# Tuning a minibinder against a rhodanese domain-containing protein

Target, from a Gammaproteobacteria bacterium (possibly one domain of the protein): MSDVQNWDPTLYTLGQTHRDLLNLVVANTTDNQLQLTLEQLDSLRAIFLIDARTWTEFASDKKDAEVVSWIKLFTLCPEQYSGFDREDDSPVIALVRVLRLRGGYPTYLTAWIKQHSTNRFLPHGSLADRLSKN

Starting design, a 93-residue minibinder: SEEERIKAYKKLANRVVELAEYDPEDFDFQDLITMSNILTYLSKKLKDKELHKKMVKAHKLIVERLYKIGTPEQMPEVEQAKKNYEIVKKMNN

Predicted complex (target, then binder):
Amino acid sequence: MSDVQNWDPTLYTLGQTHRDLLNLVVANTTDNQLQLTLEQLDSLRAIFLIDARTWTEFASDKKDAEVVSWIKLFTLCPEQYSGFDREDDSPVIALVRVLRLRGGYPTYLTAWIKQHSTNRFLPHGSLADRLSKN
Amino acid sequence: SEEERIKAYKKLANRVVELAEYDPEDFDFQDLITMSNILTYLSKKLKDKELHKKMVKAHKLIVERLYKIGTPEQMPEVEQAKKNYEIVKKMNN
Repeated sequence: MSDVQNWDPTLYTLGQTHRDLLNLVVANTTDNQLQLTLEQLDSLRAIFLIDARTWTEFASDKKDAEVVSWIKLFTLCPEQYSGFDREDDSPVIALVRVLRLRGGYPTYLTAWIKQHSTNRFLPHGSLADRLSKN
Repeated sequence: SEEERIKAYKKLANRVVELAEYDPEDFDFQDLITMSNILTYLSKKLKDKELHKKMVKAHKLIVERLYKIGTPEQMPEVEQAKKNYEIVKKMNN
């Protein structure tokens, strides 16, 4: 029988253990240099793949400053480590949208993201997606 | 059908106008050029006087932003976008 253990429902949800991981990594970041252990790196790669709806729901009840710190973390990850290439599927786009819709998006943050990322779709996503929204 | 195509074009035109007027500073150079090209094409395809005015106004905002962010190497594209804007501005649609 084929091994099916790699399908794991927790790869499609975010919870307190992921929140703790994100905040620990943020706390260990100095001068925008991430200091990830191999275990942390693997865990972040996994949750980086989680879809926009799940990130939106997860961030909906978190404070603005906490969400901002995660936006910065995921802006920096692809620049400093391999395995974070999502282009217009980056979690940054969903998190930014959460803050903008609720009035918590800092005015400096767009410029900061553009300064620290080579991903042309950050922070707002692809033009094609924005043109197709109702 | 032709009627359905025109309806789709008007929908797209209104979306581009909405995005450009809401926050043109949220778009990078490539997106602004694309938006200018879309407005150029649609201004030539549509016969709708009020929508045309909206498209011209949005196009002006896009060109102004292009001049603000364009590098020297990008200026030929910016100047082409300005030429396209001037052409469609003069159209009597």

The site lies near the target's C-terminus, where hydrophobic L127 and L131 sit among R120, H124, R130 and K133. The binder meets it with helix 1, helix 2 and the loop between them.

All structures are computer predictions, and all outcomes are computed from their interfaces rather than measured. Each round modifies the binder of the best design so far, and only predicted gains carry forward.

## Round 1: R15K, D31Y

Binder R15, in helix 1, hydrogen-bonds to the backbone of target R130 and K133 and rests against L131. Binder D31, in helix 2, pairs with target R120 and touches L127. Should R15K and D31Y be adopted, the target is predicted to be held far more weakly.

No reliable pose emerges. Lysine offers fewer hydrogen-bond donors than arginine, and tyrosine cannot form a salt bridge, so either could be responsible.

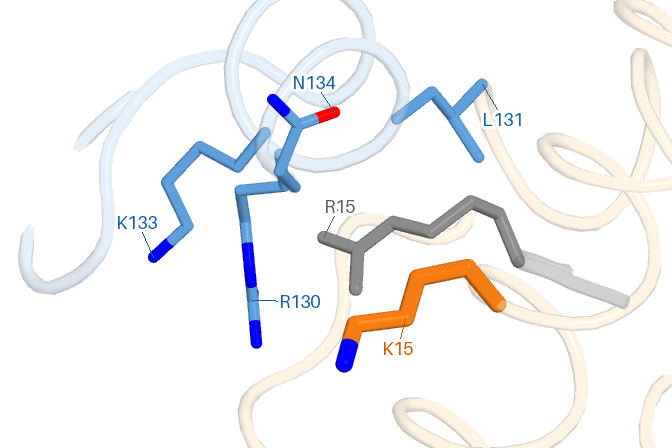
R15K overlaid on the earlier pose near target R130, L131 and K133, with the old side chain gray, the new one orange and target residues blue. Here and below, any dashes link polar atoms that lie close in one sampled model; the text goes by what most predictions agree on, which may be fewer bonds.

## Round 2: F27K, M35Q

The binder's loop residue F27 lies against target L127 and R130, and its M35, in helix 2, also meets L127. For F27K with M35Q, predicted binding is much lower.

The placement is uncertain. Both changes put polar groups where a target leucine probably needs hydrophobic cover.

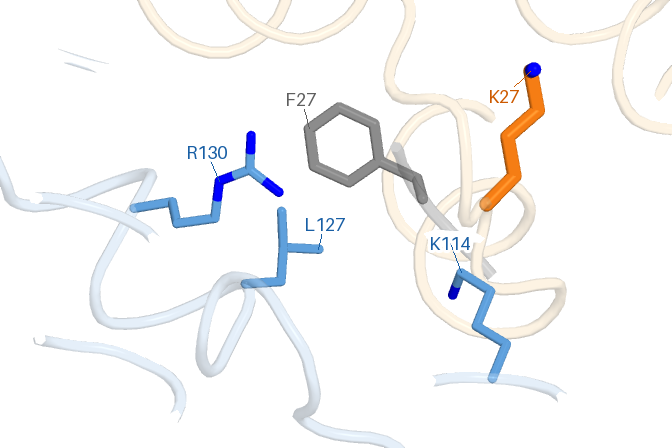
F27K overlaid on the earlier pose near target L127 and R130.

## Round 3: L12R, F27L, I38V

Binder L12 (helix 1) contacts target L131, binder I38 (helix 2) only grazes it, and F27 covers target L127 and R130. On the matter of L12R, F27L and I38V, modelled binding suffers.

The model finds no convincing arrangement. Adding charge while trimming hydrophobic side chains may weaken the packing around the target's leucines.

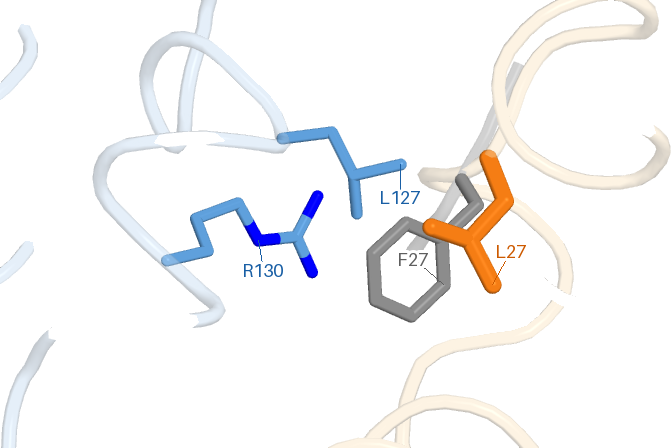
F27L beside target L127 and R130.

## Round 4: L19D, M35F

Binder L19, in helix 1, sits against target R130 and L131, while M35 meets target L127. Carrying L19D and M35F, the binder is expected to bind far worse than the best design so far.

Its position is unresolved. Aspartate is a poor partner for leucine, and rigid phenylalanine may not fit where flexible methionine does.

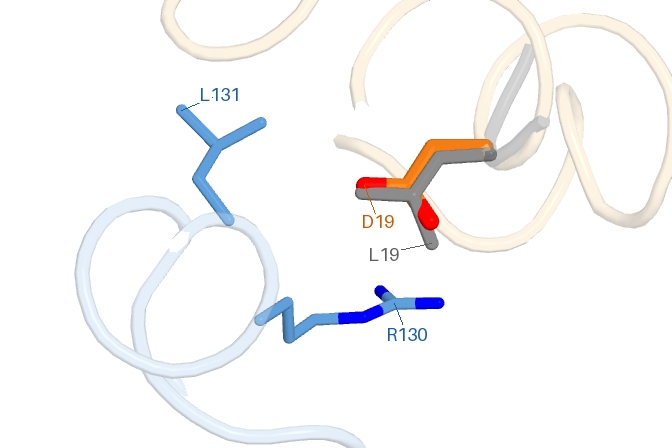
L19D overlaid on the earlier pose near target R130 and L131.

## Round 5: Y22W, F27E, D28W

Binder Y22, in helix 1, brushes target R100. In the loop, F27 contacts target L127 and R130, and D28 pairs with target R120. With Y22W, F27E and D28W, the predicted hold is much weaker.

No dependable complex appears. Exchanging the loop's aromatic and acidic positions plausibly spoils both packing and charge pairing.

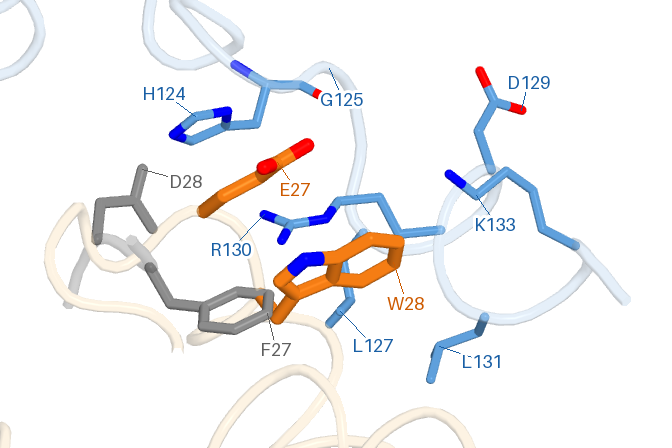
F27E and D28W overlaid on the earlier pose near target H124, L127 and R130.

## Round 6: P24L, N37R, M91L

Binder P24 (helix 1), N37 (helix 2) and M91 (helix 4) have no lasting contact with the target. For P24L, N37R and M91L together, predicted binding is much higher, and all three carry forward.

The new residues make no steady contact either, but the pose shifts. Binder E18 now rests against target R97. Binder D28 and D31 lose their salt bridges with target R120, while R15 loses its hydrogen bond to K133 and nears the like charges of R97 and R130.

These contacts do not explain the gain. Replacing proline might steady the end of helix 1, but no change is tested alone.

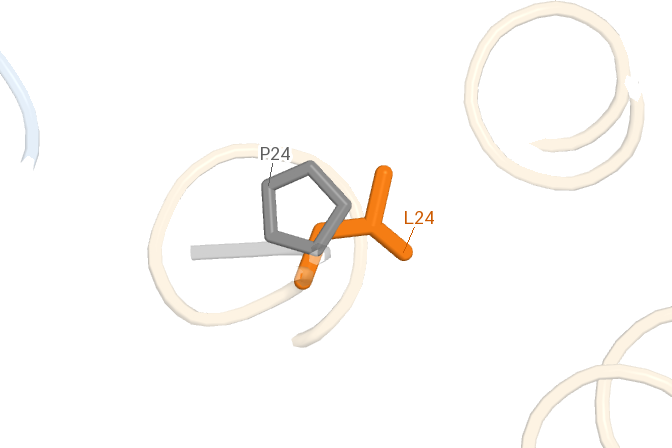
P24L with the old binder overlaid on the new pose, and no target residue close enough to draw.

## Round 7: D23E, E25W, D26Y

In the current pose, these helix 1 acids form salt bridges: binder D23 with target R97 and R130, E25 with R100, and D26 with R100 and R130. D26 also touches target P123. With D23E, E25W and D26Y, modelled binding suffers badly.

There is no trustworthy pose. The aromatics remove R100's acidic partners, a likely cost.

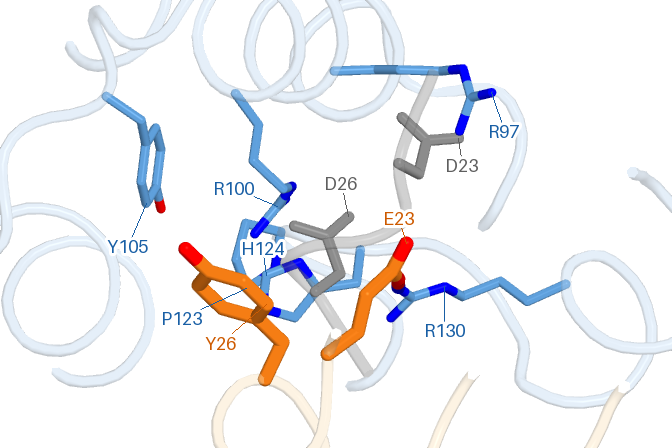
D26Y and D23E near target R97, R100, P123 and R130.

## Round 8: D23W, D26T, F27W

Binder D23 and D26 both pair with target R130, and F27 lies against it and L127. Carrying D23W, D26T and F27W, the binder is predicted to bind far worse than the best design so far.

The complex is poorly defined. Lost negative charge and added bulk around R130 could both contribute.

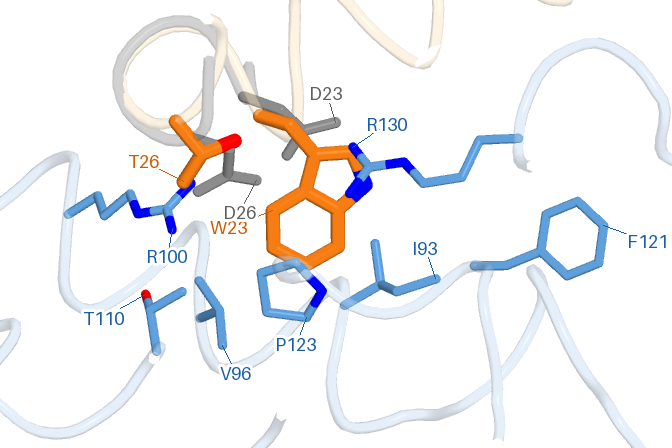
D23W and D26T near target R100, P123 and R130.

## Round 9: R15S, Y22N

Binder R15 hydrogen-bonds to the backbone of target R130 and contacts L131 and K133, despite nearby positive charges. Binder Y22 leans on target R97. Should R15S and Y22N be adopted, the expected hold is far weaker.

The pose shifts. S15 makes a backbone hydrogen bond with target N134, and N22 has no steady partner. Binder E18 and D23 lose their salt bridges to R97, while D23 pairs with R100 and D28 with R120. These replacements apparently cannot make up for the contacts lost at R97 and L131.

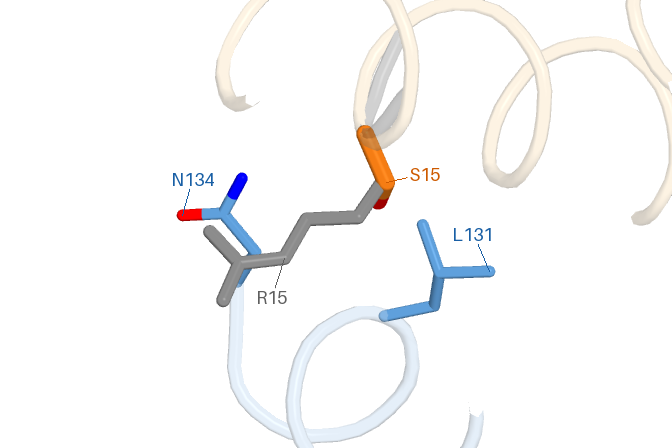
R15S near target L131 and N134, with the old binder overlaid on the new pose.

## Round 10: R15G, Y22F, D23S

Binder R15 reaches target R130, L131 and K133, Y22 rests on R97, and D23 pairs with R97 and R130. For R15G, Y22F and D23S, computed binding is much lower.

G15 only skims target L131, which binder V16 now contacts. F22 keeps R97 and adds L101, but E18 stops packing against R97. S23 offers a hydrogen bond to R130 in place of salt bridges. The lost charge pairing and arginine reach probably outweigh the extra packing.

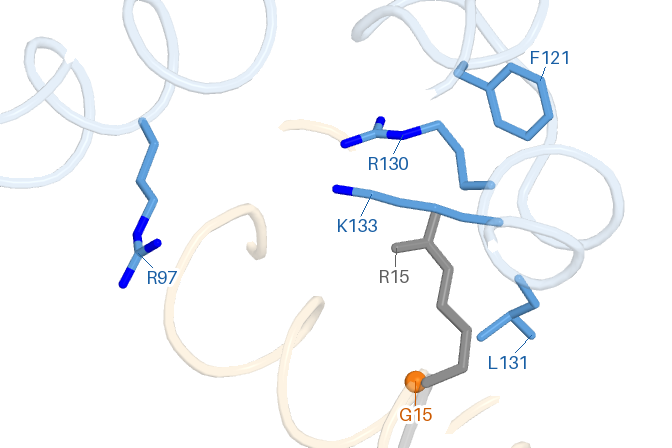
R15G near target R97, R130, L131 and K133.

## Round 11: L19E, Y22A

Binder L19 covers target R130 and L131, and Y22 meets R97. On the matter of L19E and Y22A, predicted binding suffers heavily.

No clear pose results. As in round 4, an acid at 19 may suit L131 poorly despite the neighboring arginine, and alanine removes the ring beside R97.

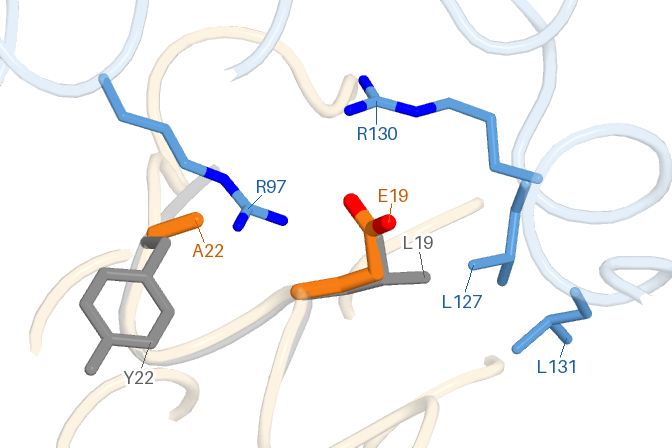
L19E and Y22A overlaid on the earlier pose near target R97, R130 and L131.

## Round 12: L12G, F27L

Binder L12 touches target L131, and F27 touches L127 and R130. Carrying L12G and F27L, the binder is modelled to bind much worse than the best design so far.

The docking is uncertain. Both changes shrink the hydrophobic surface, and glycine may also loosen helix 1.

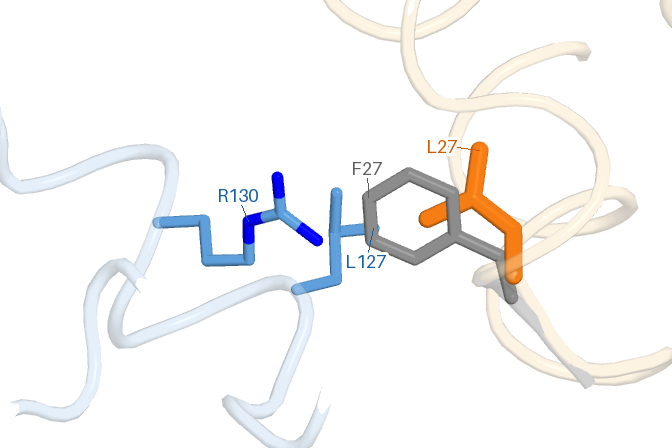
F27L overlaid on the earlier pose near target L127 and R130.

## Round 13: K11H, E25W

Binder K11, in helix 1, lightly touches target K133 and N134, while E25 pairs with R100. With K11H and E25W, the target is predicted to be held far less tightly.

The model cannot settle on a pose. Losing E25's charge is a plausible cause, though K11H may contribute.

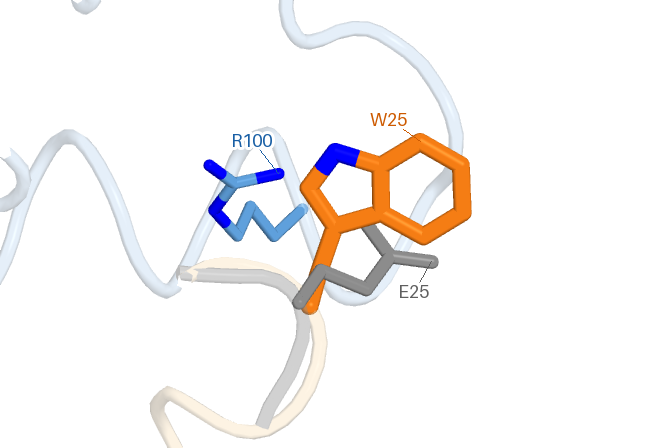
E25W overlaid on the earlier pose near target R100.

## Round 14: D26E, F27H

Binder D26 bridges target R100 and R130 beside P123, and F27 lies on L127 and R130. For D26E with F27H, expected binding is far lower.

No firm placement emerges, although a charge and a ring both remain. The acid's length or the ring's hydrophobicity may therefore matter.

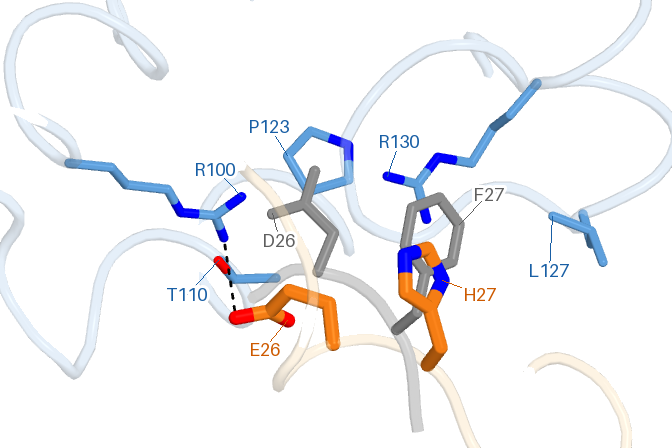
D26E and F27H near target R100, P123, L127 and R130.

## Round 15: R15W, Y22E, D23E

Binder R15 hydrogen-bonds to target R130's backbone, Y22 contacts R97, and D23 pairs with both arginines. With R15W, Y22E and D23E, computed binding suffers severely.

The arrangement is unreliable. Extra negative charge near R97 apparently cannot offset the altered side-chain shapes.

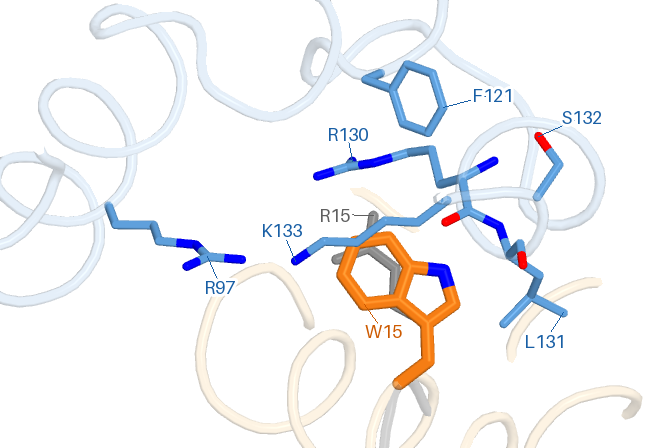
R15W overlaid on the earlier pose near target R97, R130, L131 and K133.

## Round 16: L12Y, D31R

Binder L12 meets target L131, and D31 meets L127. Carrying L12Y and D31R, the binder is predicted to bind far worse than the best design so far.

No credible pose is found. Tyrosine may crowd L131, and arginine brings positive charge to an already basic site.

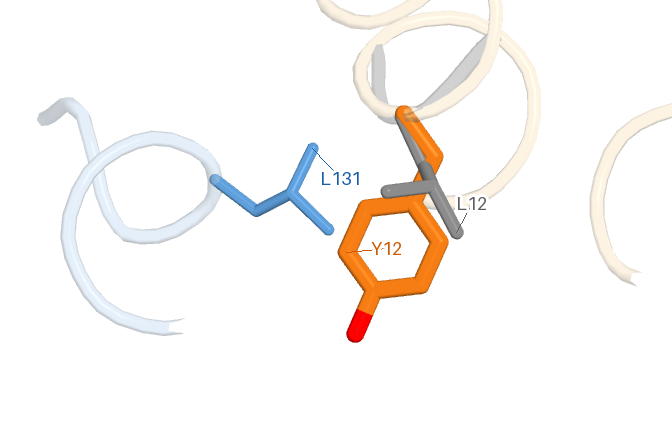
L12Y overlaid on the earlier pose near target L131.

## Round 17: L19Y, P76A

Binder L19 rests against target R130 and L131, while P76, in helix 4, has no stable target contact. Should L19Y and P76A be adopted, the target is predicted to be held more tightly. Both carry forward.

Y19 keeps the packing and adds a hydrogen bond to R130's backbone. Binder K11 and D31 gain hydrogen bonds to the backbone of target N134 and L127, respectively. Binder R15 pairs with target D88 and no longer crowds R97 and R130.

Tyrosine plausibly fits because it combines a hydrophobic ring with a hydroxyl. A76 makes no steady contact, but an indirect contribution remains possible.

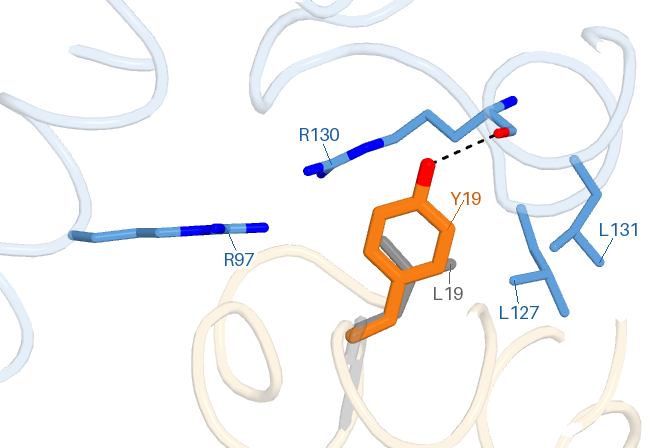
L19Y near target R97, L127, R130 and L131.

## Round 18: L12I, Y19W

Binder L12 and Y19 both contact target L131, and Y19 also packs against R130 and hydrogen-bonds to its backbone. For L12I with Y19W, modelled binding is much lower.

The pose becomes uncertain. Tryptophan is bulkier and lacks the hydroxyl, while isoleucine's different branching may fit L131 less well.

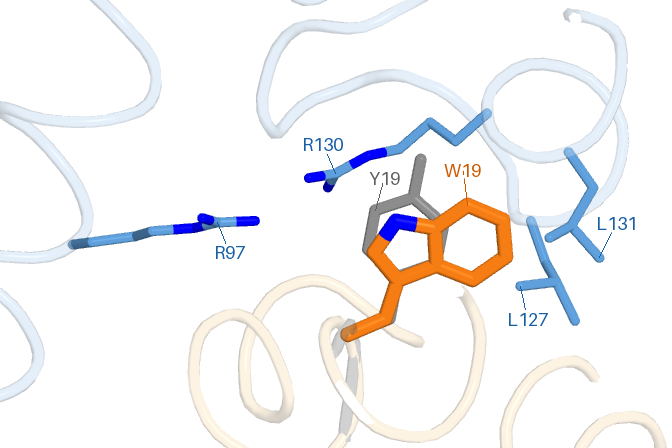
Y19W overlaid on the earlier pose near target R130 and L131.

## Round 19: E25R, F27V, D31F

Binder E25 pairs with target R100, F27 covers L127 and R130, and D31 hydrogen-bonds to L127's backbone. On the matter of E25R, F27V and D31F, predicted binding suffers greatly.

No well-supported complex forms. Likely costs include repulsion from R100, less cover for L127 and the loss of D31's hydrogen-bonding side chain.

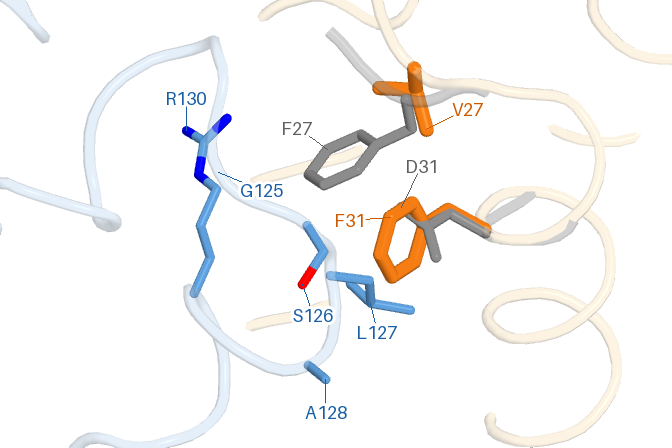
F27V and D31F overlaid on the earlier pose near target S126, L127 and R130.

## The resulting design

The best design overall comes from round 17 and carries L19Y, P24L, N37R, P76A and M91L. Its modelled interface is confident, and it is predicted to bind far better than the start.

Final sequence: SEEERIKAYKKLANRVVEYAEYDLEDFDFQDLITMSRILTYLSKKLKDKELHKKMVKAHKLIVERLYKIGTPEQMAEVEQAKKNYEIVKKLNN

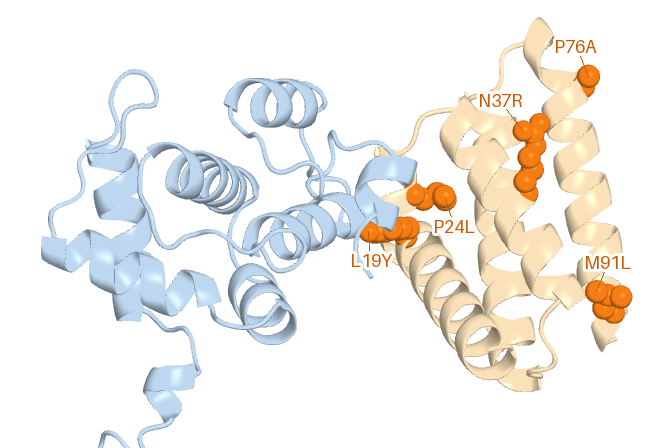
The whole final complex, with the target pale blue, the binder pale orange and side chains that differ from the start as orange spheres.

## What this target wants

The predictions favor hydrophobic cover for the target's leucines. Binder L12, Y19 and the long side chain of R15 meet L131, while F27, T34 and M35 gather around L127.

They also favor acids facing the target's arginines: binder E18 and D23 at R97, E25 and D26 at R100, and D23 and D26 at R130. Binder Y22 adds a ring against R97, and R15 pairs with target D88. Binder K11, Y19 and D31 supply hydrogen bonds to the target's backbone. Changes away from the interface, including proline replacements, also accompany the predicted gains.

The predictions argue against removing or lengthening the acids at 23 and 26, removing the acid at 25, placing an acid or tryptophan at 19, and replacing L12, R15 or F27, even with similar residues. Because every round combines changes, these preferences are inferences rather than isolated effects.